# A nanobody against the IF5A C-terminal domain

A leucine near the very start of the target chain sat among several hydrophobic side chains of the starting nanobody. It belongs to the translation elongation factor IF5A C-terminal domain-containing protein of Hortaea werneckii, whose N-terminal loop and neighbouring strands formed the site. All structures and binding effects here came from computation rather than measurement.

Target: MLGPVFKQYRVLDLRDDGRVVAMTETGDVKQGLPVLDQSNLLNRLADSFADGRGSVRVLVINDEGRELAVDYKVVHGSRL

Starting nanobody: EVQLVESGGGLVQAGGSLRLSCVASGITISNLVLAWYRQPPGNERDWVATIFNERTYYADSVKGRFTVSRDNAKNTLYLQMNSLEPEDTATYYCWDFRNDIWGQGTLVTVSS

Computed backbone of the complex, before any changes:
């Protein structure tokens, strides 16, 4: 946990408009998370998700109710 | 290889100050979400502070006493700890979200 402002969500899908469909730890589905336009993040995330060798989790900042994916990681060896 | 190495821990009297360092190698820290955690003896790791770009965040128990910062030129994350209390006694760890790596930890002991 990185504090109350950051959450990790499991990526379920990437939409054609560049938004992320992701599931929270409680099972709720976020239908269209925007991705920070920095460091080629969206393309790196898309490549990692398409590779399919692990669970992709996005790090989401919640700035006054506005959620933004700011990084991601790939988790191997577990079903998430 | 990505590594994080903490240093600066030690024995300090209550009311004192310490500055912890976390030196990164194999990765550039400037765009990362980085955090400090601590593990008191016999307890679970607790979140202490997070830094992302110019934004910093603190656990309520340390707010106003601890300051997280970084020096991108030295590839180093810092934790300035002021007004230390005995309950701050713990092993302090730095952590990098993207690579999911921890340092080895540095022990801070605060005597009353």
């Amino acid at each position: 946990m990185l504090g109350p402002v950051f959450k990790q969500y499991r990526v379920l899908d990437l939409r054609d408009d560049g938004r992320v469909v992701a599931m929270t730890e409680t099972g709720d589905v976020k239908q269209g998370l925007p991705v920070l336009d920095q460091s080629n993040l969206l393309n790196r995330l898309a490549d990692s998700f398409a590779d399919g060798r692990g669970s992709v989790r996005v790090l989401v900042i919640n700035d006054e109710g506005r959620e933004l994916a700011v990084d991601y990681k790939v988790v191997h060896g577990s079903r998430l | 290889e990505v590594q994080l190495v903490e240093s600066g821990g030690g024995l300090v009297q209550a009311g004192g100050s310490l500055r912890l360092s976390c030196v990164a190698s194999g990765i550039t820290i400037s765009n990362l979400v980085l955090a400090w955690y601590r593990q008191p003896p016999g307890n679970e790791r607790d979140w202490v502070a997070t830094i992302f770009n110019e934004r910093t965040y603190y656990a309520d128990s340390v707010k106003g006493r601890f300051t997280v910062s970084r020096d991108n030129a030295k590839n180093t994350l810092y934790l300035q700890m002021n007004s230390l209390e005995p309950e701050d006694t713990a092993t302090y760890y730095c952590w990098d979200f993207r690579n999911d790596i921890w340092g080895q930890g540095t022990l801070v002991t605060v005597s009353s």

Numbering is sequential along each chain, not an antibody scheme. Each step altered the parent, meaning the best design so far.

## The strand surface and CDR2

The first step was F52R/D100G. Binder F52 had rested on target L36 and V70, while D100 formed a salt bridge with target K73. The variant was predicted to bind far more weakly than the parent. No reliable pose emerged. Placing a charge on a hydrophobic patch or losing the bridge could have been responsible.

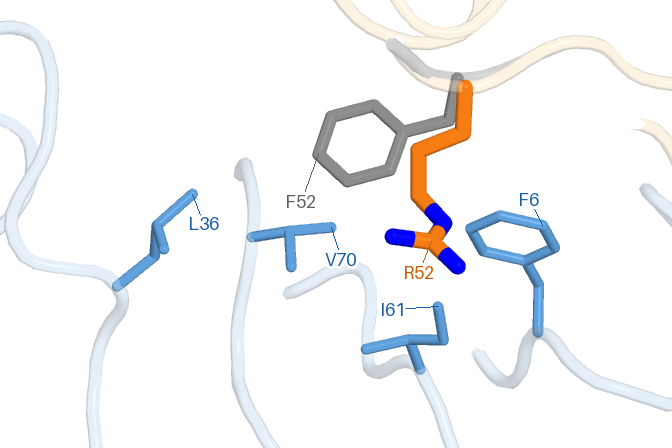
F52R laid onto the parent's pose, with the old side chain gray, the new one orange, and target F6, L36, I61 and V70 blue. Only one of the repeated predictions is pictured each time, with dashes for its possible hydrogen bonds; the discussion ignores those that don't recur across predictions.

Next came Y57F/F97W. Binder Y57 had touched target V5 and F6, and F97 lay against target L2, Q8, L59 and D71 through K73. Predicted binding rose sharply, making this the parent. F57 added target I61. W97 added target V58 and hydrogen bonded to Q8 and, through its backbone, K73, although binder D100 lost its bridge. The larger indole, with its hydrogen-bond donor, plausibly suited this partly polar surface, but neither substitution was isolated.

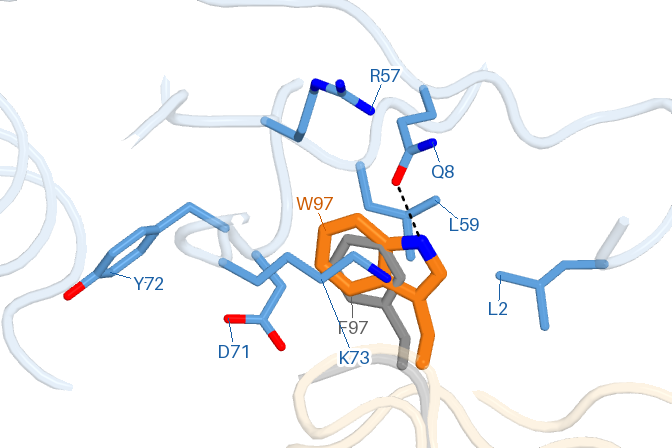
F97W among target L2, Q8, L59 and K73.

F52W enlarged the ring lying on target L36 and V70. Set against the parent, its modelled binding was about the same, and it was not kept. W52 also reached target I61, while binder N53 lost a hydrogen bond to target Q38, perhaps an even trade.

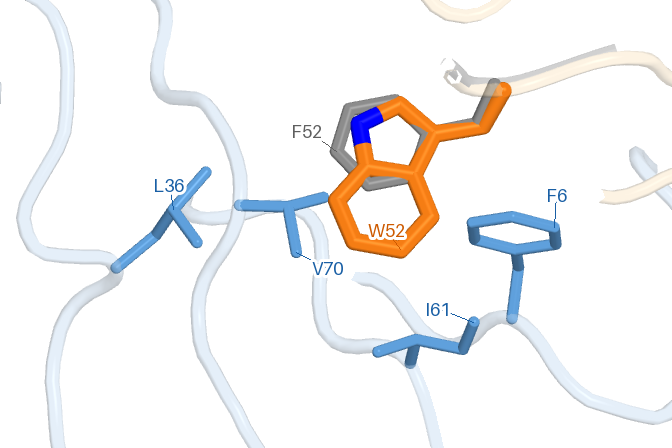
F52W beside target L36, I61 and V70.

R55S/W97Y replaced the arginine paired with target D63 and the tryptophan spanning target L2, Q8 and L59. Engineered into the parent, it greatly loosened predicted binding. With no dependable pose, the costs of losing a salt bridge and exchanging indole for phenol could not be separated.

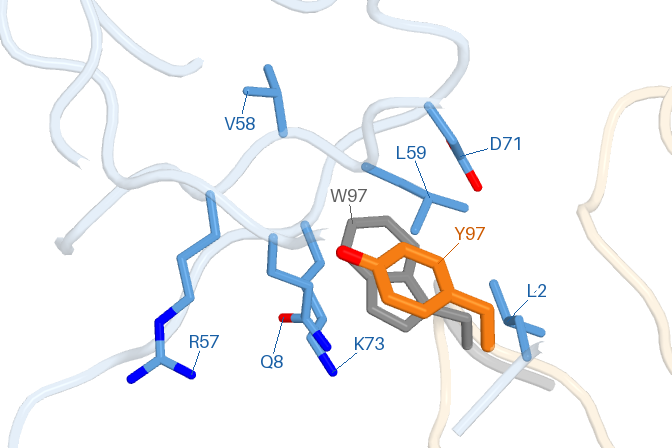
W97Y near target Q8, L59 and K73.

F52N/R98G removed the ring on target L36 and V70 and the arginine paired with target D71. It seemed strongly unfavorable to predicted binding. The complex could not be placed with confidence. Asparagine probably covered the hydrophobic patch poorly, and glycine could form no salt bridge.

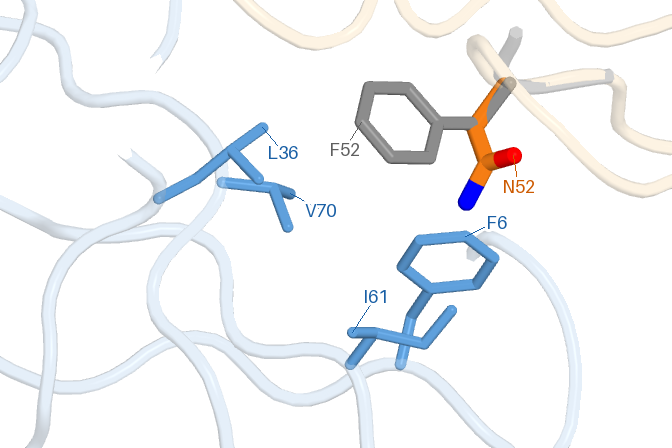
F52N laid onto the parent's pose, near target L36 and V70.

## CDR1 and the hydrophobic centre

In N31S/F52M, binder N31 had hydrogen bonded to target Q38 and S39, and F52 still touched L36 and V70. The variant was expected to bind on par with the parent, which stayed. S31 made no lasting contact, while M52 lay on target F6, I61 and V70. Apparently those hydrogen bonds were dispensable, and a flexible hydrophobic chain could stand in for the ring.

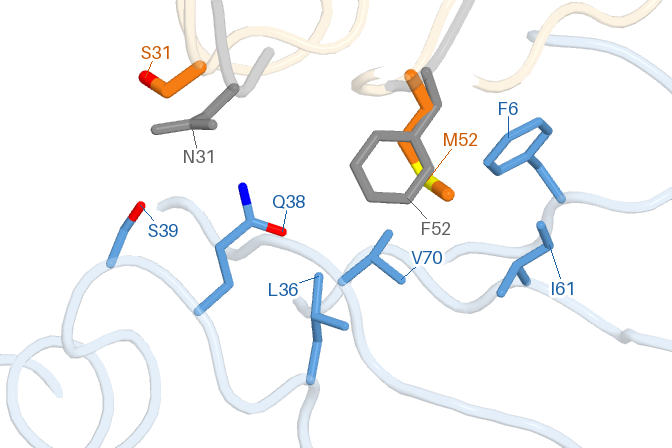
N31S/F52M with target F6, Q38, S39, I61 and V70.

V33E/F52L changed the valine contacting target L2, F6 and L59, along with F52 on L36 and V70. Predicted binding fell steeply. E33 retained L59 but approached target D71, and L52 touched F6 and V70. A carboxylate in hydrophobic surroundings, beside another negative charge, was the likelier culprit, though leucine may have contributed.

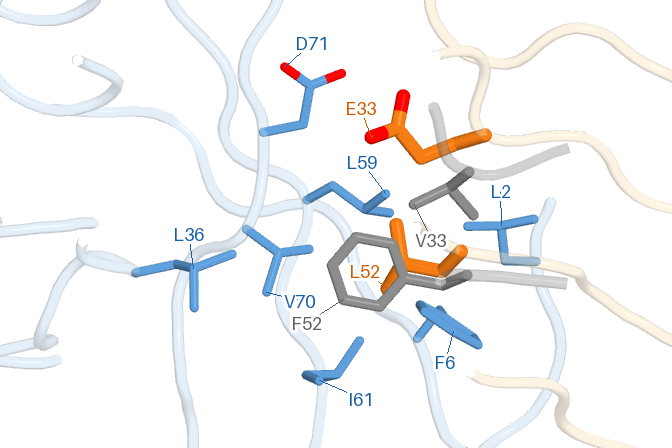
V33E/F52L with target F6, L59, V70 and D71.

V33F put a ring in place of that same valine on target L2, F6 and L59. Compared with the parent, its computed binding was inferior. F33 kept those partners, but binder W47 lost its packing and hydrogen bond with target L2, and N31 its bond to target S39. The ring may have displaced neighbours without offering anything in return.

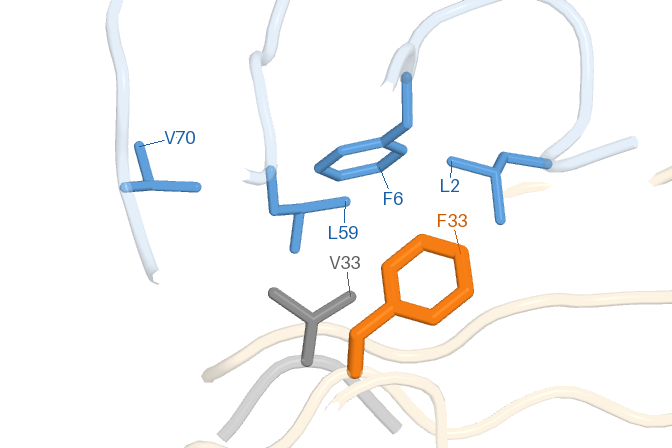
V33F against target L2, F6 and L59.

## Around the target's N-terminal loop

W95Y altered a binder tryptophan whose only partner was target L2. It tightened predicted binding and became the parent. Y95 still touched L2, and binder W97 lost its hydrogen bond to target Q8, so the contacts did not explain the gain.

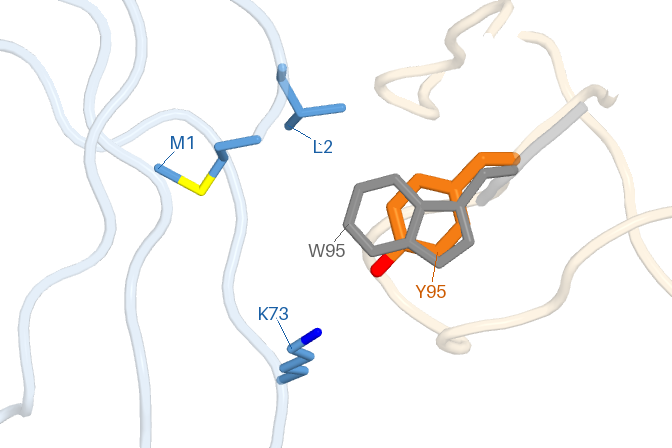
W95Y near target M1, L2 and K73.

V33Y/F52W replaced the valine on target L2, F6 and L59 and the phenylalanine on L36 and V70. The pair appeared favorable to predicted binding and was carried forward. Y33 kept the valine's partners and hydrogen bonded to the backbone of target L2, while binder W47 and T50 lost their bonds there. W52 covered target F6, I61 and V70, and W97 regained its bond to Q8. The hydroxyl may have supplied what F33 lacked, but positions 52 and 95 also differed from that variant.

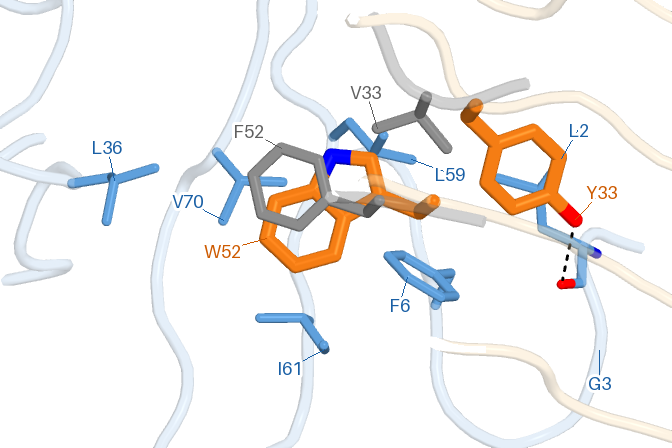
V33Y/F52W with target L2, F6, L59, I61 and V70.

N31H/F57L changed an asparagine that now only grazed target D71 and the ring on target V5 and F6. The variant was predicted to bind more weakly than the parent. H31 stayed peripheral and L57 kept both partners, but binder Y33 moved its hydrogen bond to the backbone of target G3, and W47 lost target M1 and L2. A shift in the loop's seating may explain the decline.

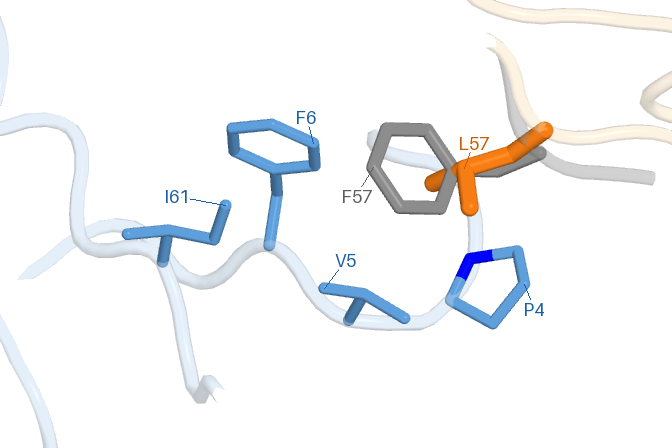
F57L beside target P4, V5 and F6.

## CDR3 and the edges of the site

Y95W/W97F restored two starting residues. Y95 had only brushed target L2 and K73, whereas W97 had extensive contacts including Q8, L59 and K73. Predicted binding went down. W95 touched L2, and F97 lost both hydrogen bonds along with target L2, R57, V58 and D71. Either could have contributed, since tyrosine had already outperformed tryptophan at 95.

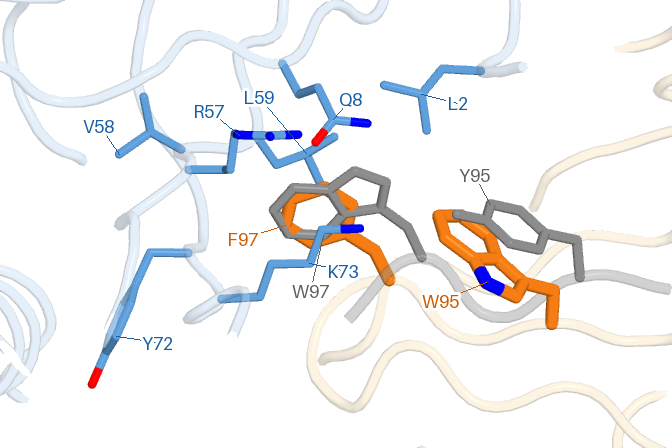
Y95W/W97F with target L2, Q8, L59 and K73.

Y33W/F57P replaced the tyrosine bonded to target L2 and the ring on V5 and F6. Its modelled binding was indistinguishable from that of the parent, which was retained. W33 touched target L2, F6 and L59 without the hydrogen bond, and P57 kept both partners. Binder R55 gained target I61, and D100 paired with target R79. These gains perhaps compensated, and neither that hydrogen bond nor an aromatic at 57 looked essential.

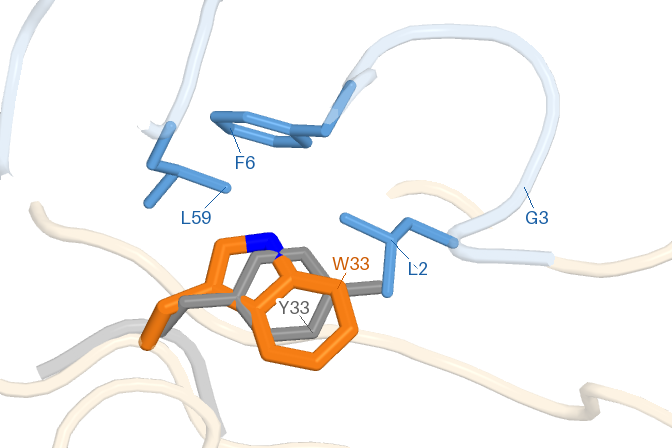
Y33W among target L2, F6 and L59.

F57Y/W97Y put tyrosines in place of the ring on target V5 and F6 and the indole bonded to Q8. This greatly loosened predicted binding. No trustworthy pose was obtained, as with the earlier variant containing Y97.

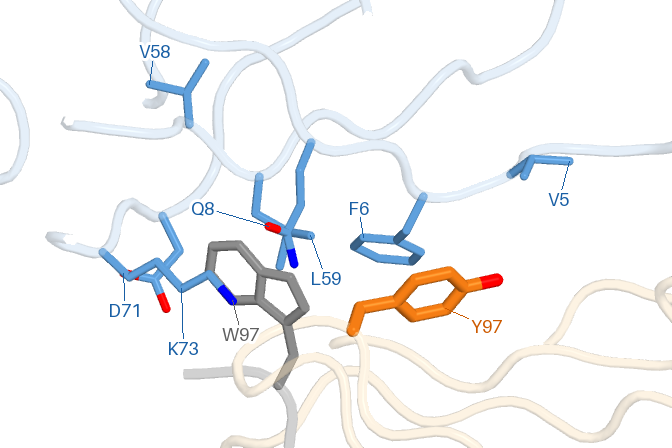
W97Y near target Q8, V58, L59 and K73.

F57Y/W97F changed the same residues, with the same starting contacts. It seemed inconsequential for predicted binding, and the parent stayed. Y57 kept target V5 and F6. F97 packed less widely and made no hydrogen bonds, but binder Y95 bonded to target K73. Only the hydroxyl at 97 distinguished this variant from the previous one, suggesting that it fitted poorly there. Reversing the second step thus cost little in this background, perhaps because other contacts now supported the interface.

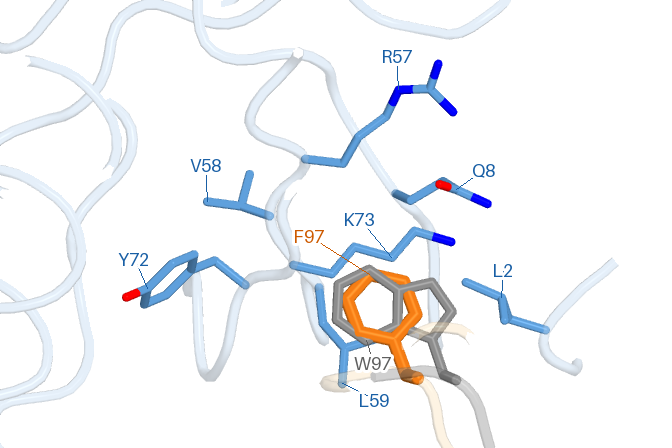
W97F near target L2, Q8, L59 and K73.

F57L/R98K changed the ring on target V5 and F6 and the arginine paired with D71. The variant was expected to bind more weakly than the parent and was dropped. L57 kept its partners, and K98 preserved the salt bridge and added a hydrogen bond to the backbone of target Y72. The contacts offered no explanation, although both L57 variants had declined.

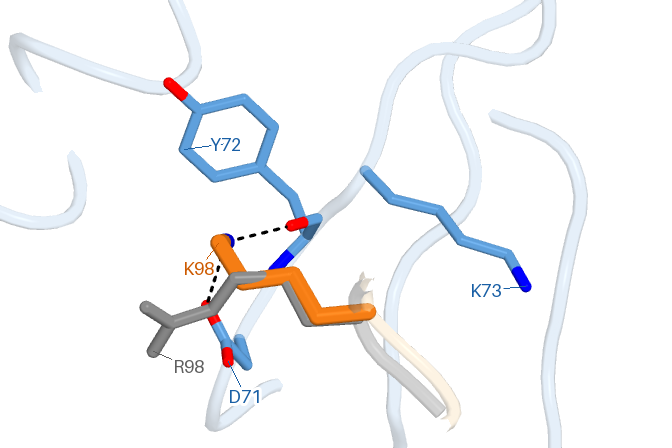
R98K beside target D71, Y72 and K73.

## The whole interface

The best design carried V33Y/F52W/Y57F/W95Y/F97W and was predicted to bind far better than the start, with a confidently modelled interface.

Its sequence: EVQLVESGGGLVQAGGSLRLSCVASGITISNLYLAWYRQPPGNERDWVATIWNERTFYADSVKGRFTVSRDNAKNTLYLQMNSLEPEDTATYYCYDWRNDIWGQGTLVTVSS

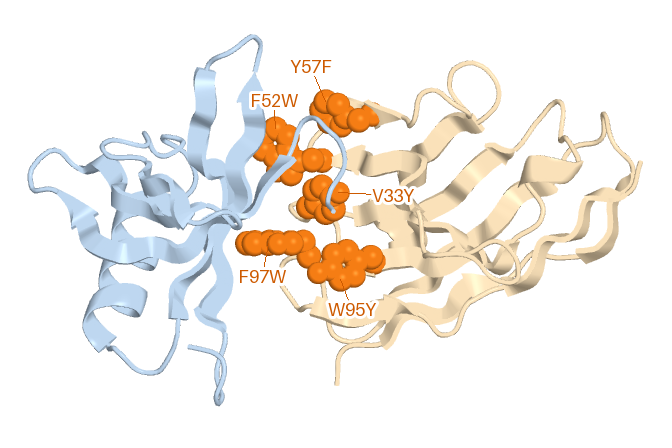
The final complex, with the target pale blue, the binder pale orange, and side chains that differ from the start as orange spheres.

The predictions favored hydrophobic cover over target L2, F6, L59, I61 and V70, with hydrogen bonds and salt bridges around it. Binder position 97 contacted the site most broadly and suited tryptophan, with phenylalanine sometimes tolerated. Tyrosine was favored at 95, and at 33 alongside W52. Position 52 accepted phenylalanine, tryptophan or methionine, while F57 covered target V5 and F6. Framework Y37 and W47, never varied, held the target's N-terminal loop, and R55 and R98 paired with target D63 and D71.

The predictions argued most clearly against Y97 and, in the background tested, F33. With less certainty, because these came in pairs, they disfavored E33, arginine or asparagine at 52, L57, and giving up either edge salt bridge.